Interviewer: What is the target?

Designer: A DUF3885 domain-containing protein from Enterococcus, possibly just one domain of it.

Interviewer: These are the starting sequences.

Target: MPSSIRNIYMNYHHIASLNDTITYQLVNTEIEDEELRIAHSSKRAKKLVDAAFCNETNIQLIFILPNYFKKKILQRLLLHPQFKIIDSFCTDSWQEYYDRPVTVFVIETFIKNLRLTKLIEGICYQDFPQYRKSTVGIPIIFYNGQKNLLLTIYDDQIADSWSSNPKIQQNLKKKFSSWILH

Starting binder: GTEIIVQLRIVRRGDRAKIRVYILATTTDESGNETRRRFYFVRDIPVDDVEDYLRDLAEFIRSLL

Here is the predicted structure of the unmutated complex.
Amino acid sequence: MPSSIRNIYMNYHHIASLNDTITYQLVNTEIEDEELRIAHSSKRAKKLVDAAFCNETNIQLIFILPNYFKKKILQRLLLHPQFKIIDSFCTDSWQEYYDRPVTVFVIETFIKNLRLTKLIEGICYQDFPQYRKSTVGIPIIFYNGQKNLLLTIYDDQIADSWSSNPKIQQNLKKKFSSWILH
Amino acid sequence: GTEIIVQLRIVRRGDRAKIRVYILATTTDESGNETRRRFYFVRDIPVDDVEDYLRDLAEFIRSLL
């Protein structure tokens, strides 16, 4: 296993290539109304994040921005909370996935300073600009350093979790078993 | 044997298309051991290039079998 989170992002950060990754279906296909279905996906994603950061005060967010995004978009994505950029770098190693170089930003902030519901909503509505709730057109990786847990919300359909601690993954798998893609 | 799940979304905006693909390939050996491979691809390309991209994607998926 890589010994640092940056080492993962320098090569090919894709949580799904890690062993013991859990994949969650956020979408409930039984909901016929499109806007309600996306809102439901957002609520599922929020429950995953809440579980991943239960009893934590701090959170790290990892943004993988194609080279046409500028640093100032972070303030818009985070709805101007207080945060600290703790690492940033450009890399070609994601070119296979995004067909262009990216800039990676790692930020740290207090969870209470984030507008998590709005942030997650923005991810889930990214393909549905007609509802005017989209603020994010990229996956966001949520990192819990105490649990060594990565949680990626891709869109309204899919999330992934990985941890080096199998008990963390087992607890998530048990709590959200009905959402898991096998 | 190998099972492959593909989730594909194509969103057209004018003369461009945003394509997102999630792939989960599960291979089970004779002892029942599972190996899972996951891929996530994002493209923003001209609409005229979509057919070629989908052909390349199909070849990639075939390579996972």

What is the site like?

Designer: The binder's three strands meet an acidic target patch at Asp127, Asp155 and Asp156, a more hydrophobic area around Tyr154 and Ile158, and flanks near Thr23 and Tyr97. All structures and effects on binding here are computational judgments from a structure prediction model, not measurements. Each variant is compared with the reference, the best design so far.

Interviewer: What about changing the binder's tyrosine 40 to histidine and arginine 43 to aspartate?

Designer: In strand three, Tyr40 rests on target Pro139 and Tyr154, while Arg43 hydrogen-bonds to the backbone of target Glu96 and Tyr97. The variant is inferior by the score, with no reliable pose. Aspartate may be repelled by nearby target Asp99, though either edit could be responsible.

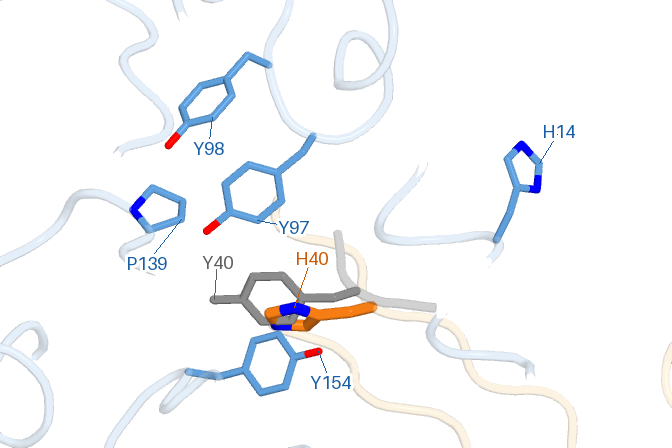
Tyrosine 40 to histidine near target Pro139 and Tyr154, with the old side chain gray, the new orange and target residues blue. In every panel, a dashed line is a polar contact in that particular model; the description keeps to bonds found in a majority of the models.

Interviewer: Arginine 13 to proline, with arginine 36 to tyrosine?

Designer: Arg13 grazes target residues around Asp127, and Arg36 grazes target Leu181 and His182. The score is essentially unchanged. Pro13 has no lasting contact, while Tyr36 meets target Asn19 and His182. Losses at binder Tyr22, Tyr40 and Val42 may offset that gain.

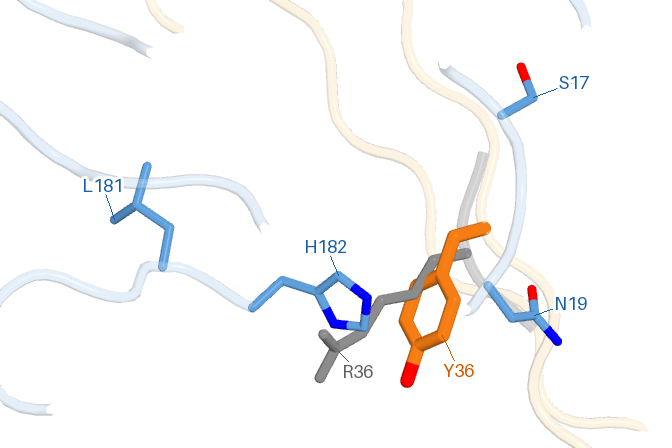
Arginine 36 to tyrosine near target Asn19 and His182.

Interviewer: Tyrosine 22 to glutamate, with arginine 38 to phenylalanine?

Designer: Tyr22, in strand two, packs against target Tyr154 and Ile158 and hydrogen-bonds to Thr23 and Asp160. Arg38 bonds to target Thr21 and Thr23. By the score this is inferior, and its placement is uncertain. Glutamate probably suits the neighborhood of target Asp160 poorly, and phenylalanine cannot supply arginine's hydrogen bonds.

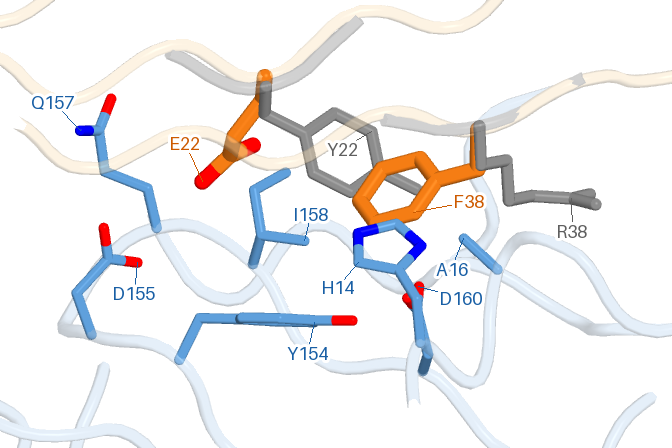
Tyrosine 22 to glutamate and arginine 38 to phenylalanine, overlaid on the reference pose near target Ala16, Tyr154 and Asp160.

Interviewer: Isoleucine 10 to valine, with alanine 25 to valine?

Designer: Neither strand residue consistently touches the target. The variant is about level with the reference. Both valines stay off the interface. New contacts from binder Leu24 and Glu34 perhaps balance the loss of Arg38's hydrogen bonds.

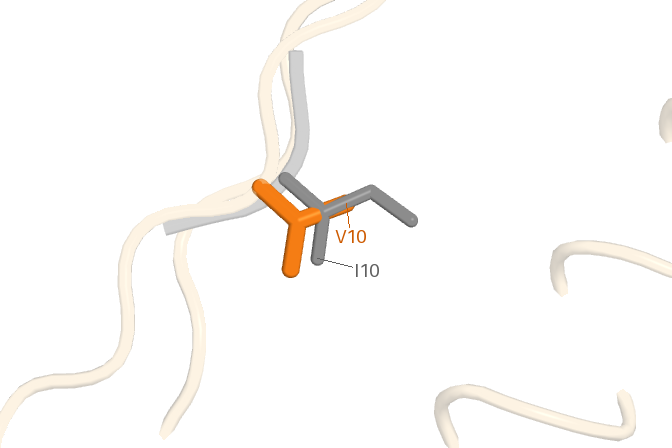
Isoleucine 10 to valine, with no target residue close enough to draw.

Interviewer: Arginine 36 to alanine, with phenylalanine 39 to glycine?

Designer: In strand three, Arg36 only brushes target Leu181 and His182, and Phe39 has no stable contact. This is superior by the score and becomes the reference. Neither replacement engages the target, and binder Lys18 loses its salt bridge to target Asp127, so the contacts don't explain the gain.

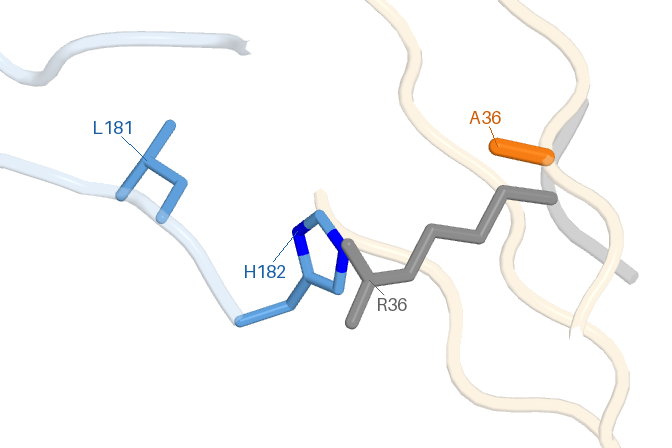
Arginine 36 to alanine near target Leu181 and His182.

Interviewer: Arginine 38 to lysine, phenylalanine 41 to tyrosine and arginine 43 to phenylalanine?

Designer: Arg38 bonds to target Thr21 and Thr23, Phe41 skims target Glu96 and Tyr97, and Arg43 bonds to their backbone. The score rates the variant inferior. Lys38 still bonds to both threonines and the new rings pack on target Tyr97, but the pose shifts and binder Val42 loses its backbone bond there. Packing may be a poor substitute for hydrogen bonds along that edge.

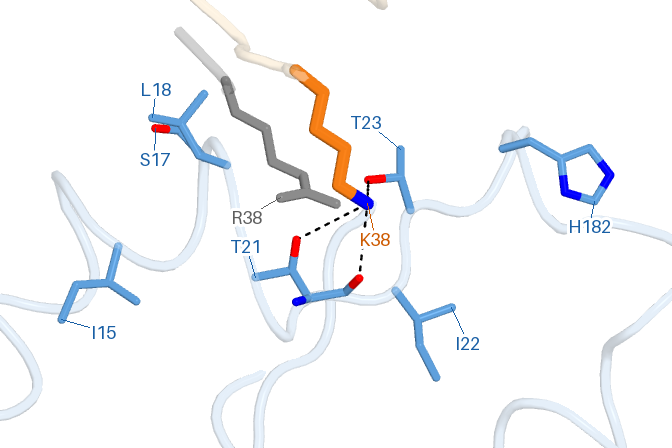
Arginine 38 to lysine near target Thr21 and Thr23.

Interviewer: Arginine 9 to tryptophan, tyrosine 40 to tryptophan and arginine 43 to asparagine?

Designer: Arg9, in strand one, forms salt bridges with target Asp127 and Asp156. Tyr40 lies against target Tyr97, Pro139 and Tyr154, and Arg43 bonds to the target backbone. The result is far inferior by the score, without a dependable pose. Removing positive charges beside an acidic surface while adding bulk plausibly spoils the fit.

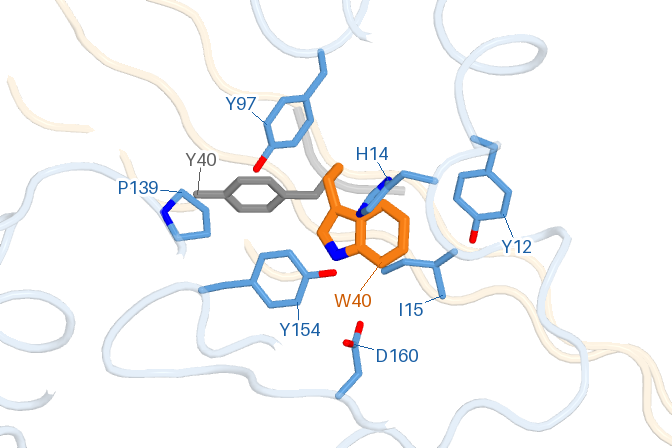
Tyrosine 40 to tryptophan, overlaid on the reference pose near target Tyr97, Pro139 and Tyr154.

Interviewer: Lysine 18 to arginine, alanine 25 to arginine and phenylalanine 41 to methionine?

Designer: Lys18 lightly touches target Gln126 and Gly137, Phe41 skims target Glu96 and Tyr97, and Ala25 has no regular partner. By the score the variant is greatly inferior, and it finds no convincing placement. Such marginal contacts don't explain that. Arginine at 25 might disturb the binder's fold where the smaller valine is tolerated.

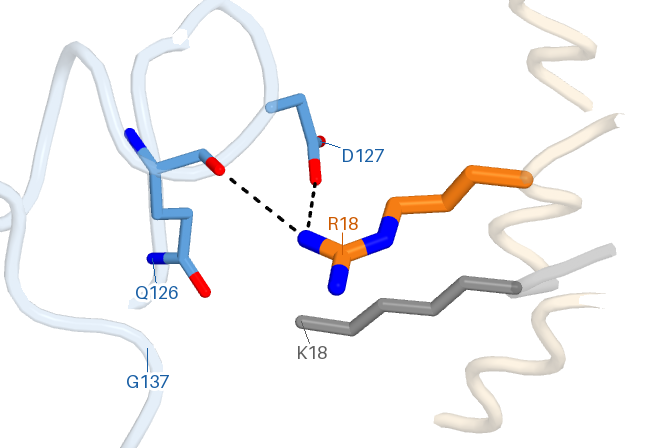
Lysine 18 to arginine near target Gln126, Asp127 and Gly137.

Interviewer: Tyrosine 22 to leucine, phenylalanine 41 to glutamate and aspartate 56 to serine?

Designer: Tyr22 contacts target Thr23, Tyr154 and Ile158, Phe41 sits near target Glu96, and Asp56, in the binder's helix, is off the interface. This scores as inferior, with the pose unresolved. Leucine lacks tyrosine's ring and hydroxyl, and the new glutamate may repel target Glu96.

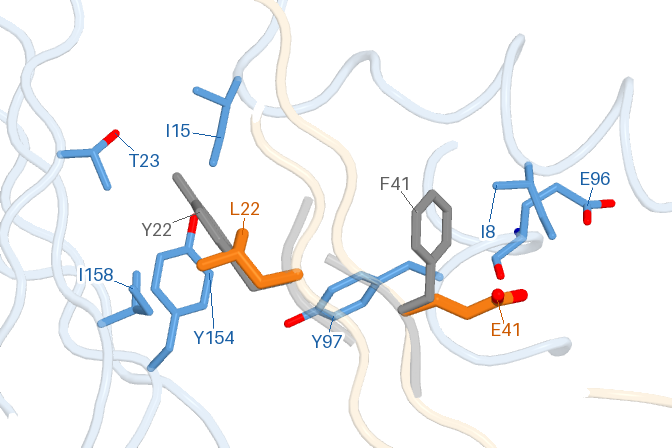
Tyrosine 22 to leucine and phenylalanine 41 to glutamate, overlaid on the reference pose near target Thr23, Glu96 and Tyr154.

Interviewer: Valine 11 to isoleucine, tyrosine 40 to leucine and glutamate 59 to valine?

Designer: Val11 leans on target Asp127, Tyr40 on target Tyr97, Pro139 and Tyr154, and helical Glu59 has no steady partner. The variant is inferior by the score and lacks a trustworthy pose. Histidine, tryptophan and leucine at 40 all accompany declines, suggesting tyrosine fits particularly well, though none is an isolated edit.

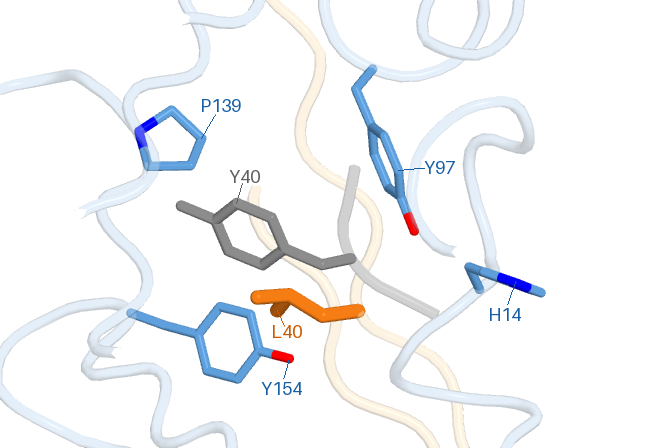
Tyrosine 40 to leucine near target Tyr97, Pro139 and Tyr154.

Interviewer: Arginine 37 to glutamate, arginine 38 to lysine and glycine 39 to glutamate?

Designer: Of these neighbors, only Arg38 holds the target, at Thr21 and Thr23. The score marks this as inferior, and no clear docking emerges. Lysine can make those bonds, as seen earlier, so the added negative charge may contribute.

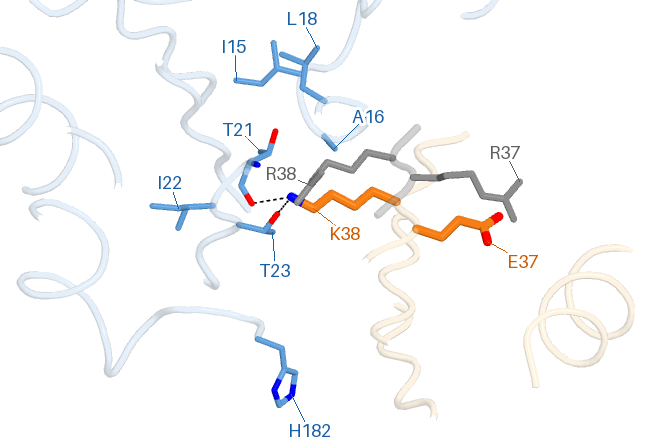
Arginine 37 to glutamate and arginine 38 to lysine near target Thr21 and Thr23.

Interviewer: Glutamine 7 to phenylalanine, glutamate 34 to arginine and aspartate 56 to alanine?

Designer: Gln7, in strand one, packs on target Ile158, and the others make no persistent contact. Far superior by the score, this becomes the reference. Phe7 spreads across target Gln25, Gln157, Ile158 and Leu181, Arg34 grazes target Asn19 and His182, and Ala56 stays clear. The ring probably covers nonpolar surface better, but shedding negative charge could also help.

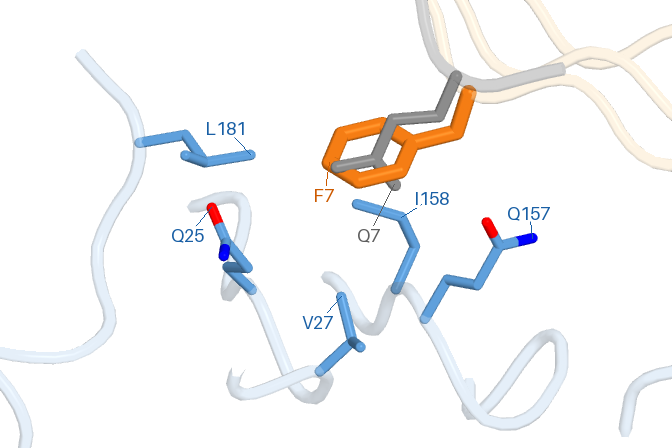
Glutamine 7 to phenylalanine near target Gln25, Gln157, Ile158 and Leu181.

Interviewer: Arginine 20 to tryptophan, with threonine 26 to glutamine?

Designer: In strand two, Arg20 forms salt bridges with target Asp127 and Asp155, and Thr26 bonds to the backbone of target His182. The variant comes out far inferior by the score, with no credible pose. A bulky neutral ring likely leaves those aspartates without a partner, though the other edit may share the cost.

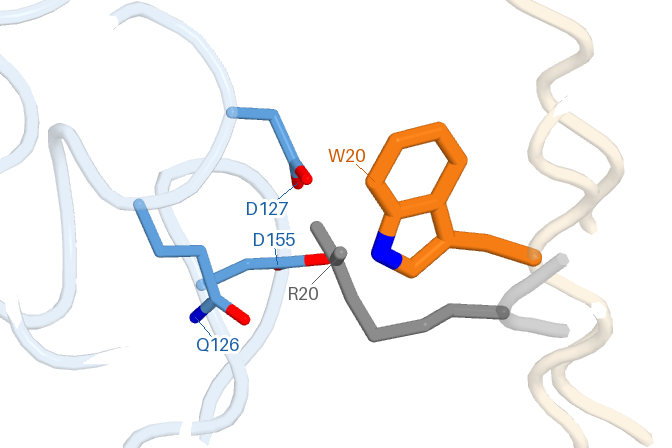
Arginine 20 to tryptophan near target Gln126, Asp127 and Asp155.

Interviewer: Glutamate 3 to lysine, with tyrosine 53 to arginine?

Designer: Neither Glu3 in strand one nor Tyr53 in the helix keeps a target contact. The score finds the pair superior, and it becomes the reference. Lys3 bonds to the backbone of target His182, Arg53 stays off the interface, and binder Arg43 gains a salt bridge to target Asp99. Added positive charge may suit this acidic site.

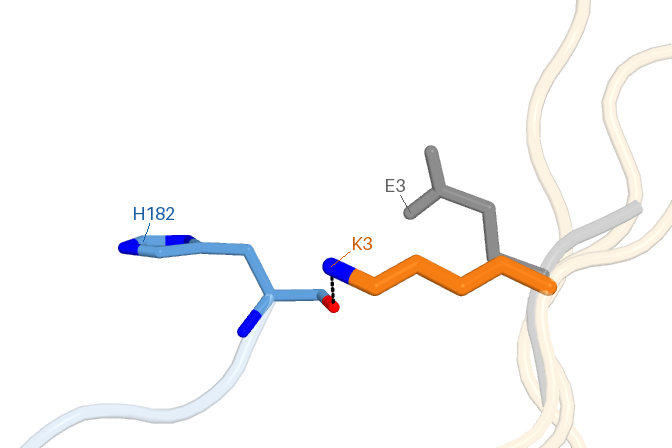
Glutamate 3 to lysine near target His182.

Interviewer: Isoleucine 5 to threonine, tyrosine 22 to phenylalanine and arginine 38 to methionine?

Designer: Ile5 packs on target Leu181, Tyr22 bonds to target Thr23 and Asp160, and Arg38 to target Leu18, Thr21 and Thr23. By the score this is far inferior. Thr5 loses contact, Phe22 keeps its packing without the hydrogen bonds, and Met38 merely rests on target Ala16. Binder Arg43's salt bridge also goes. Packing alone apparently cannot replace that polar network.

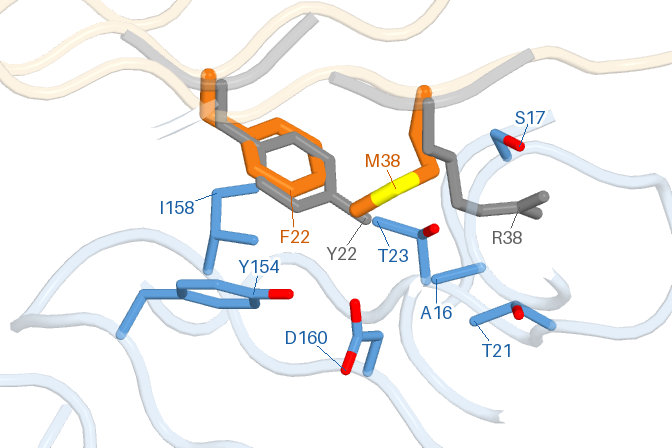
Tyrosine 22 to phenylalanine and arginine 38 to methionine near target Ala16, Thr23 and Asp160.

Interviewer: Which design is best overall?

Designer: The one carrying Lys3, Phe7, Arg34, Ala36, Gly39, Arg53 and Ala56. It is far superior to the start by the score, with a confidently predicted interface.

Final binder: GTKIIVFLRIVRRGDRAKIRVYILATTTDESGNRTARRGYFVRDIPVDDVEDRLRALAEFIRSLL

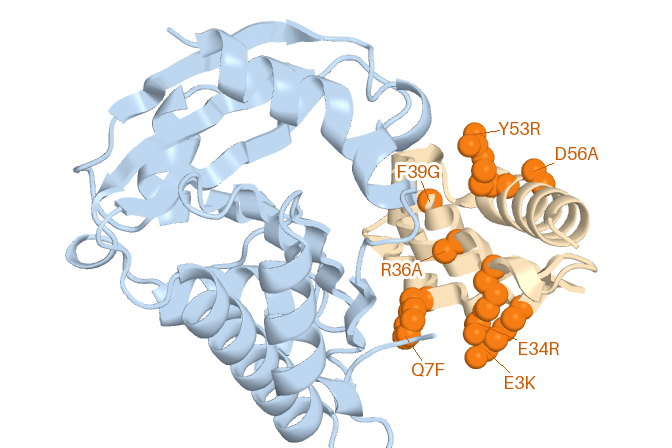
The final complex, with the target pale blue, the binder pale orange and side chains differing from the start as orange spheres.

Interviewer: What does this target want from a binder?

Designer: The predictions favor arginines at binder positions 9 and 20 facing the target's acidic patch, and at 38 and 43 for hydrogen bonds along the flanks. They favor tyrosines at 22 and 40 around target Tyr154, with the hydroxyl at 22 reaching Thr23 and Asp160, and Val42's backbone paired with target Tyr97. Near target Leu181 and His182, they favor phenylalanine at 7, isoleucine at 5 and lysine at 3. They disfavor adding acidic residues to the contact strands or trading hydrogen-bonding side chains for purely hydrophobic ones. Because the edits come in groups, each individual preference remains an inference.